# Mutating a minibinder against a Vibrio response regulator

The target is a response regulator from Vibrio, possibly a single domain of it. The site spans several helices and loops, where aromatic and aliphatic side chains lie among lysines and arginines.

Target sequence: MLDFNNLSEVNILIVDDAPPIVSILKSYLSKYGFQRKNIYSSSSYKETFDIDKEVDQKFDIVFCDINLGPKSESSGFDVIRKFRLESRINKYASIVVITGDRSLSLLQKIKIYHPNSYLIKPFTYDYLNEILDNEIRFRSRYQNIYNLLSHHRSKSALEEAQANMSFESNEIMRKKLNNLISIIKLI

Starting 65-residue binder: DEIIDRMRRRVDSLLRRLGGSDDRAERLAEIFERMINDPDSSYSEIEFFLDILEYAIEEKRRRRR

All structures and binding outcomes here were estimated computationally, and none was measured. Each mutant was compared with the parent, the best design up to that point. Mutations always refer to binder residues.

## Arg6 to Lys and Glu45 to Pro

Modeling suggested that these mutations cost the binder much of its affinity. No reliable pose emerged. In the parent, Arg6 hydrogen-bonded to the target's Leu85 backbone, while Glu45 touched its Phe138 and formed a salt bridge with its Lys176. Proline cannot form that bridge and may have distorted the binder's third helix.

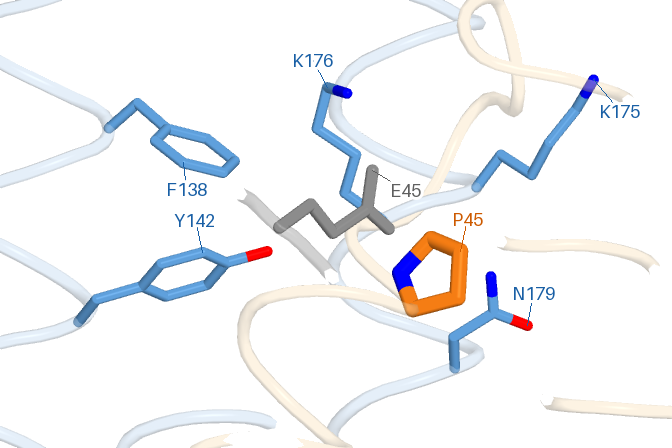
Glu45 to Pro laid onto the parent's pose near target Phe138 and Lys176, with the old side chain gray, the new orange and target residues blue. These views use one predicted model apiece and draw its polar contacts as dashes; some don't hold up in repeat predictions, and the text doesn't count them.

## Ser44 to Phe and Glu59 to Asp

This pair made the binder stickier in the model, and the mutant became the parent. Ser44 had touched the target's Tyr92 and hydrogen-bonded to its Asn116. Phenylalanine gave up that bond but nestled against target Leu2, Tyr92, Arg139 and Tyr142, plausibly burying more nonpolar surface. The shorter Asp59 kept a hydrogen bond to target His152. Neither mutation was tested alone.

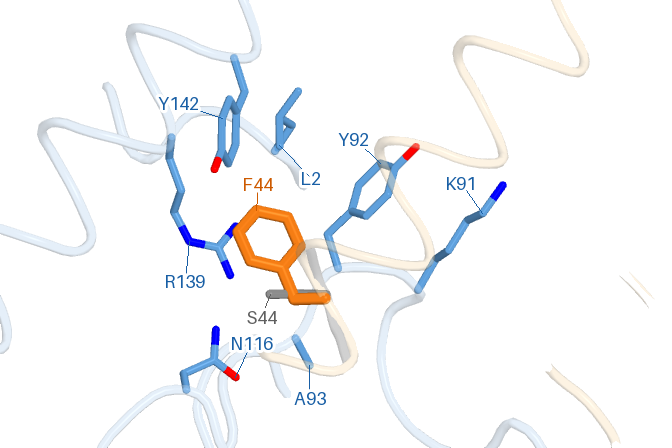
Ser44 to Phe among target Leu2, Tyr92, Asn116, Arg139 and Tyr142.

## Leu28 to Met and Met35 to Ser

Predicted binding was weaker, so the parent stayed. Met28 kept contact with the target's Leu186 but traded its Ile183 for Ile187. Met35 had rested on target Asn179, which the small serine only grazed. The binder's second helix may therefore have fitted less snugly.

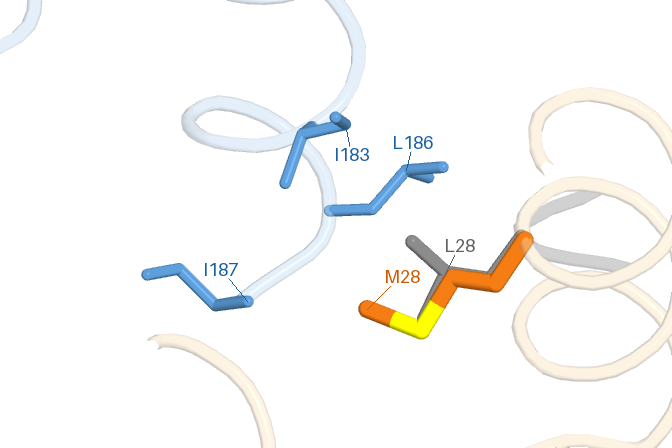
Leu28 to Met beside target Ile183, Leu186 and Ile187.

## Phe32 to Val and Leu53 to Ile

This mutant's modeled association was disfavored relative to the parent's. Valine lost phenylalanine's contact with the target's Ile183. Ile53 picked up that residue, whereas leucine had only brushed target Ile187. Both new side chains are beta-branched and less suited to helices, which may have outweighed the added contact.

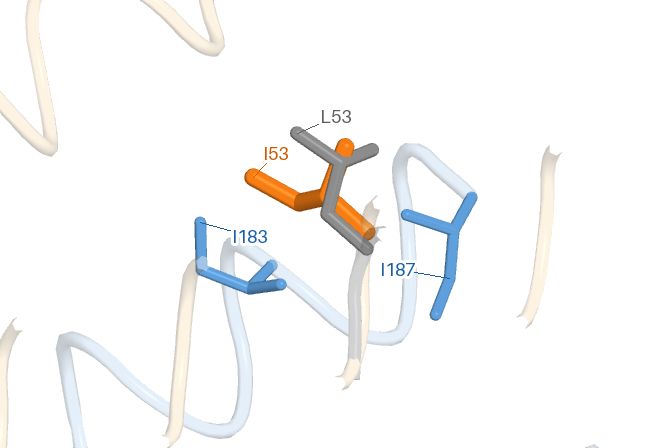
Leu53 to Ile near target Ile183 and Ile187.

## Phe48 to Tyr and Arg63 to His

With these mutations, computed affinity slipped. Tyr48 stayed against the target's Tyr92, Tyr142 and Tyr146 but lost its Leu2, perhaps because a hydroxyl suited that nonpolar spot poorly. His63 lost arginine's hydrogen bond to target His152. Either change could have been responsible.

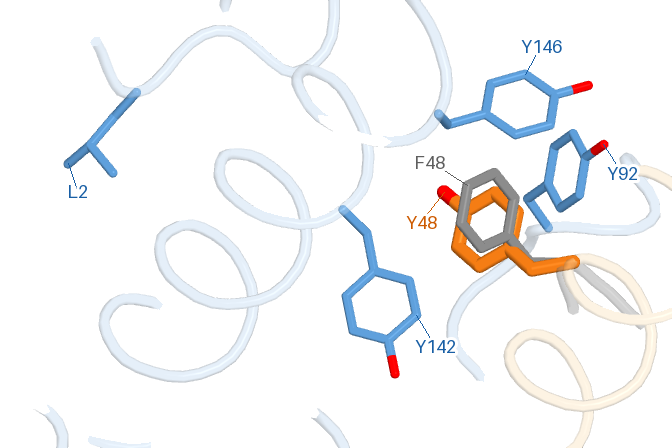
Phe48 to Tyr among target Leu2, Tyr92, Tyr142 and Tyr146.

## Leu50 to Ile and Tyr55 to Phe

The model estimated that these mutations boosted binding, and both were carried forward in a new parent. Tyr55 had touched the target's Ser150 and hydrogen-bonded to its backbone. Without the hydroxyl, Phe55 lay against target Tyr146, Leu149 and Ser150, suggesting that packing mattered more than the bond. Position 50 made no lasting target contact either way, though an indirect contribution remained possible.

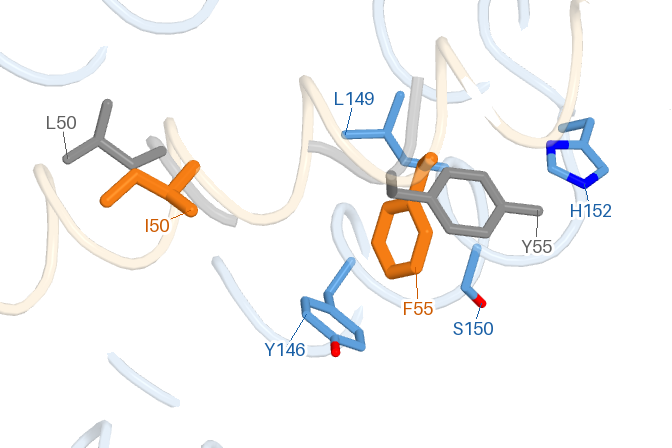
Tyr55 to Phe and Leu50 to Ile, with target Tyr146, Leu149 and Ser150.

## Asp1 to Met and Arg6 to Asp

Modeling suggested that the binder retained its affinity, and the parent stayed. Met1 exchanged a salt bridge with the target's Arg81 for contact with its Ile112 and Tyr113. Asp6 lost the hydrogen bond to target Leu85. This tolerance made proline the likelier cause of the earlier Lys6/Pro45 result.

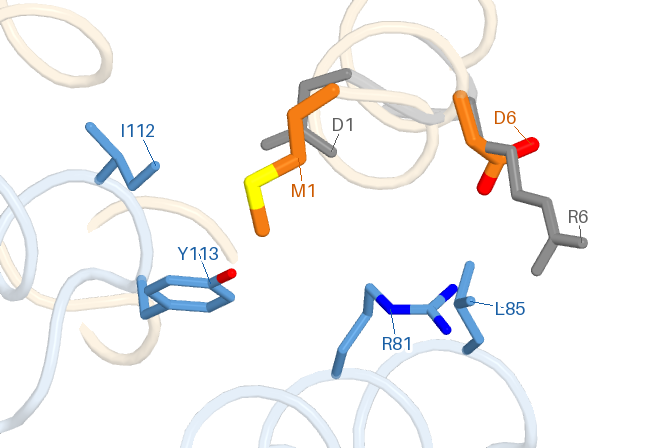
Asp1 to Met and Arg6 to Asp, with target Arg81, Leu85, Ile112 and Tyr113.

## Asp1 to Met and Asp5 to Glu

These mutations left the modeled binder about as sticky as the parent. Met1 again gave up the target's Arg81 and this time barely reached its Ile112, so the salt bridge seemed dispensable. Neither acid at position 5 held a target contact.

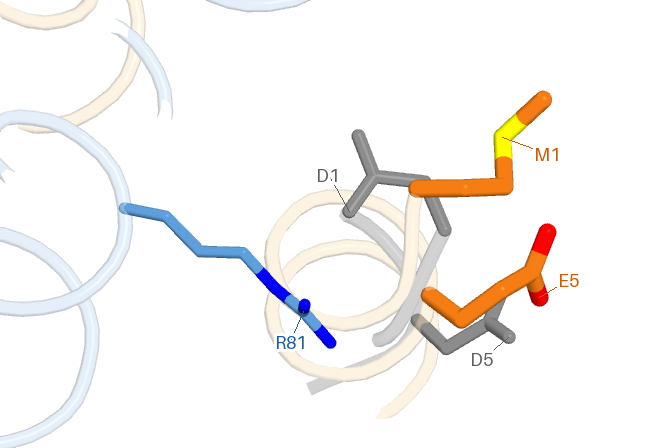
Asp1 to Met and Asp5 to Glu, with target Arg81.

## Gly20 to Leu and Arg27 to Lys

Predicted binding was about the same. Leu20 skimmed the target's Leu186 and Ile187, where glycine had made no stable contact. Lys27 leaned on target Leu186 as arginine had, consistent with both having long aliphatic stems.

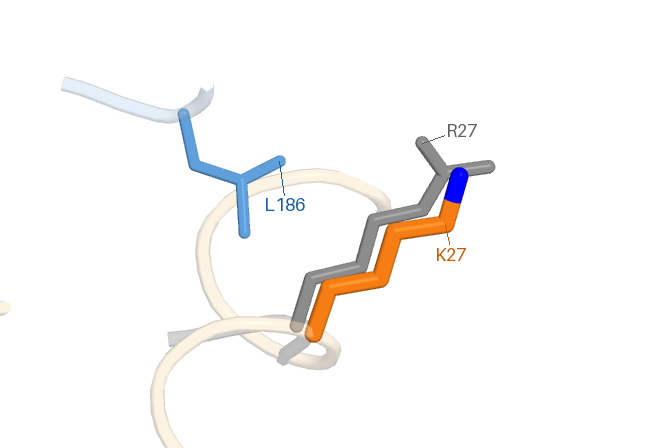
Arg27 to Lys against target Leu186.

## Asp1 to Met and Gly20 to Leu

Together, these mutations gave a computed association on par with the parent's. Met1 swapped the target's Arg81 for its Ile112 and Tyr113, and Leu20 again grazed its Leu186 and Ile187. Such peripheral nonpolar contacts apparently offered little net benefit.

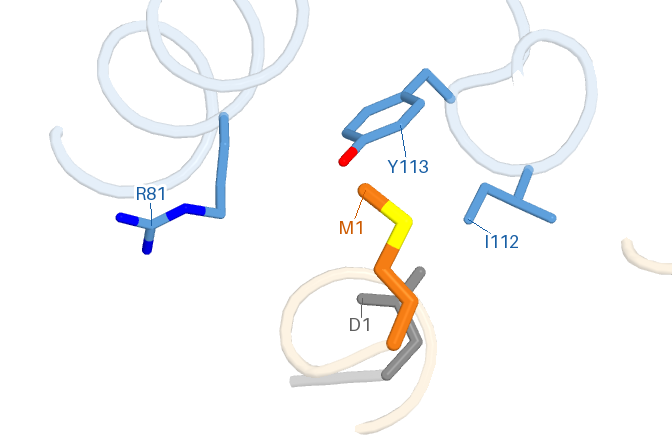
Asp1 to Met near target Arg81, Ile112 and Tyr113.

## Asp1 to Met and Ser41 to Thr

Expected affinity was preserved. Met1 made the same exchange, and Thr41 kept serine's hydrogen bond to the target's His114. That bond used the binder's backbone, which probably explained why an extra methyl group was tolerated.

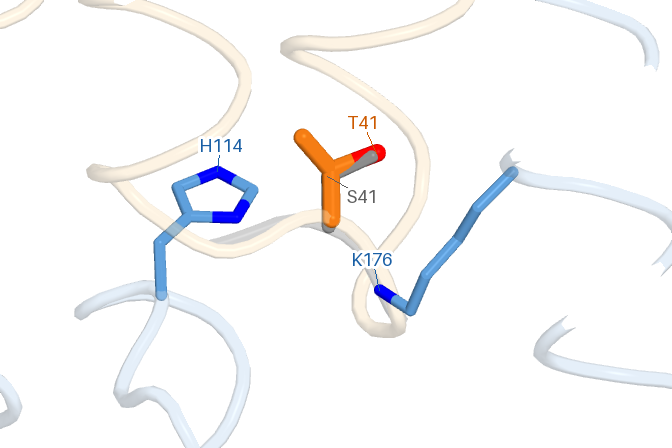
Ser41 to Thr near target His114 and Lys176.

## Glu47 to Asn and Glu58 to Met

The model estimated little change in binding. Asn47 kept glutamate's contacts with the target's Lys91 and Tyr92 and added a hydrogen bond to the Lys91 backbone. Met58 touched target His152 more lightly than glutamate had. Neither negative charge appeared essential.

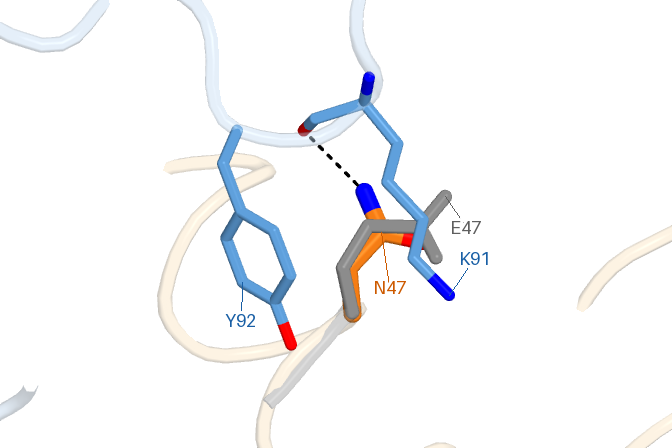
Glu47 to Asn beside target Lys91 and Tyr92.

## Arg6 to Met and Asp40 to Met

Modeling suggested that affinity held steady. Met6 lost the hydrogen bond to the target's Leu85. Met40 lost salt bridges with target Lys111 and Lys175 and contact with Ile172, keeping its backbone bond to Lys176. New target contacts from binder Tyr43 and Ile46 may have compensated.

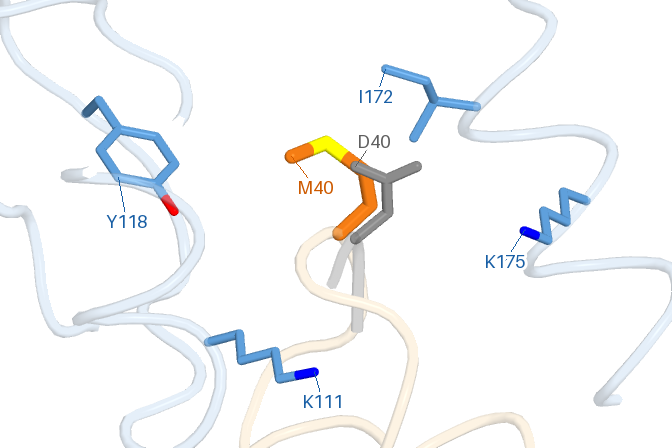
Asp40 to Met near target Lys111, Ile172 and Lys175.

## Tyr43 to Arg and Ile52 to Val

In the model, this mutant was no more or less sticky than the parent. Like tyrosine, Arg43 lay against the target's Arg84, now pairing like charges, and it formed a backbone hydrogen bond with target His114. The smaller Val52 kept target Leu149 and Ile187 but lost Ile183. The contacts did not clearly explain this tolerance.

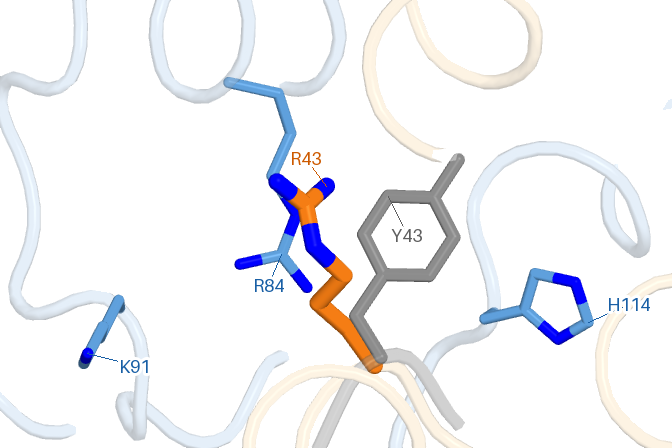
Tyr43 to Arg near target Arg84 and His114.

## Pro39 to Asn and Leu53 to Ser

Predicted binding was far weaker, and no dependable pose was found. In the parent, Pro39 rested on the target's Lys111, while Leu53 scarcely reached its Ile187. Losing a rigid loop residue, a hydrophobic helix residue or both may have unsettled the binder's fold.

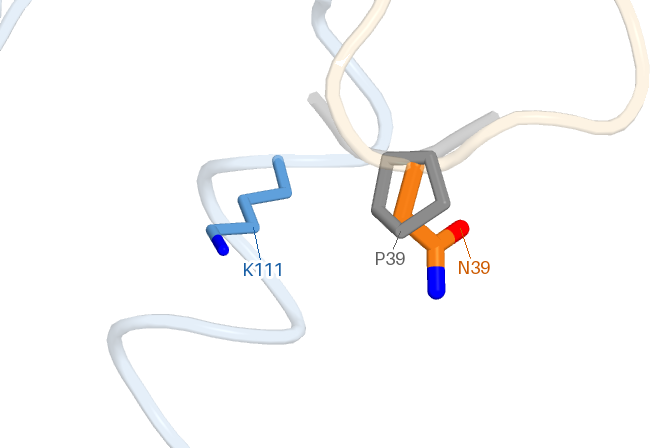
Pro39 to Asn laid onto the parent's pose beside target Lys111.

## The resulting design

The best design carried Ser44 to Phe, Leu50 to Ile, Tyr55 to Phe and Glu59 to Asp. It was predicted to bind better than the starting binder, with a confidently modeled interface.

Final sequence: DEIIDRMRRRVDSLLRRLGGSDDRAERLAEIFERMINDPDSSYFEIEFFIDILEFAIEDKRRRRR

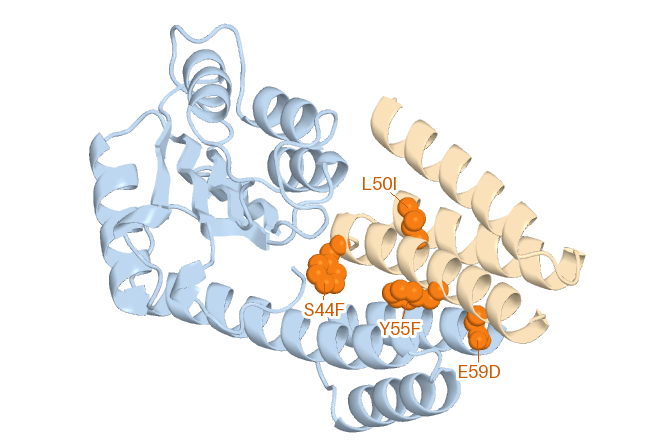
The final complex, with the target pale blue, the binder pale orange and side chains differing from the start as orange spheres.

## What this target wants from a binder

The predictions favored a nonpolar face on the binder's third helix. Phe44 and Phe48 sat among target Leu2, Tyr92 and Tyr142, and Phe55 covered target Tyr146 and Leu149. Binder Leu28, Ile31, Phe49 and Ile52 supplied hydrophobic packing around target Ile183. Binder Glu45 and Asp51 paired with target Lys176 and Lys91, while binder positions 1, 6, 40, 47 and 58 tolerated losing their charges.

The predictions argued against proline at binder position 45, tyrosine at 48, smaller side chains at 32, 35 and 63, and replacing Leu28, Pro39 or Leu53. Because mutations came in pairs, each of these single-position preferences remains an inference.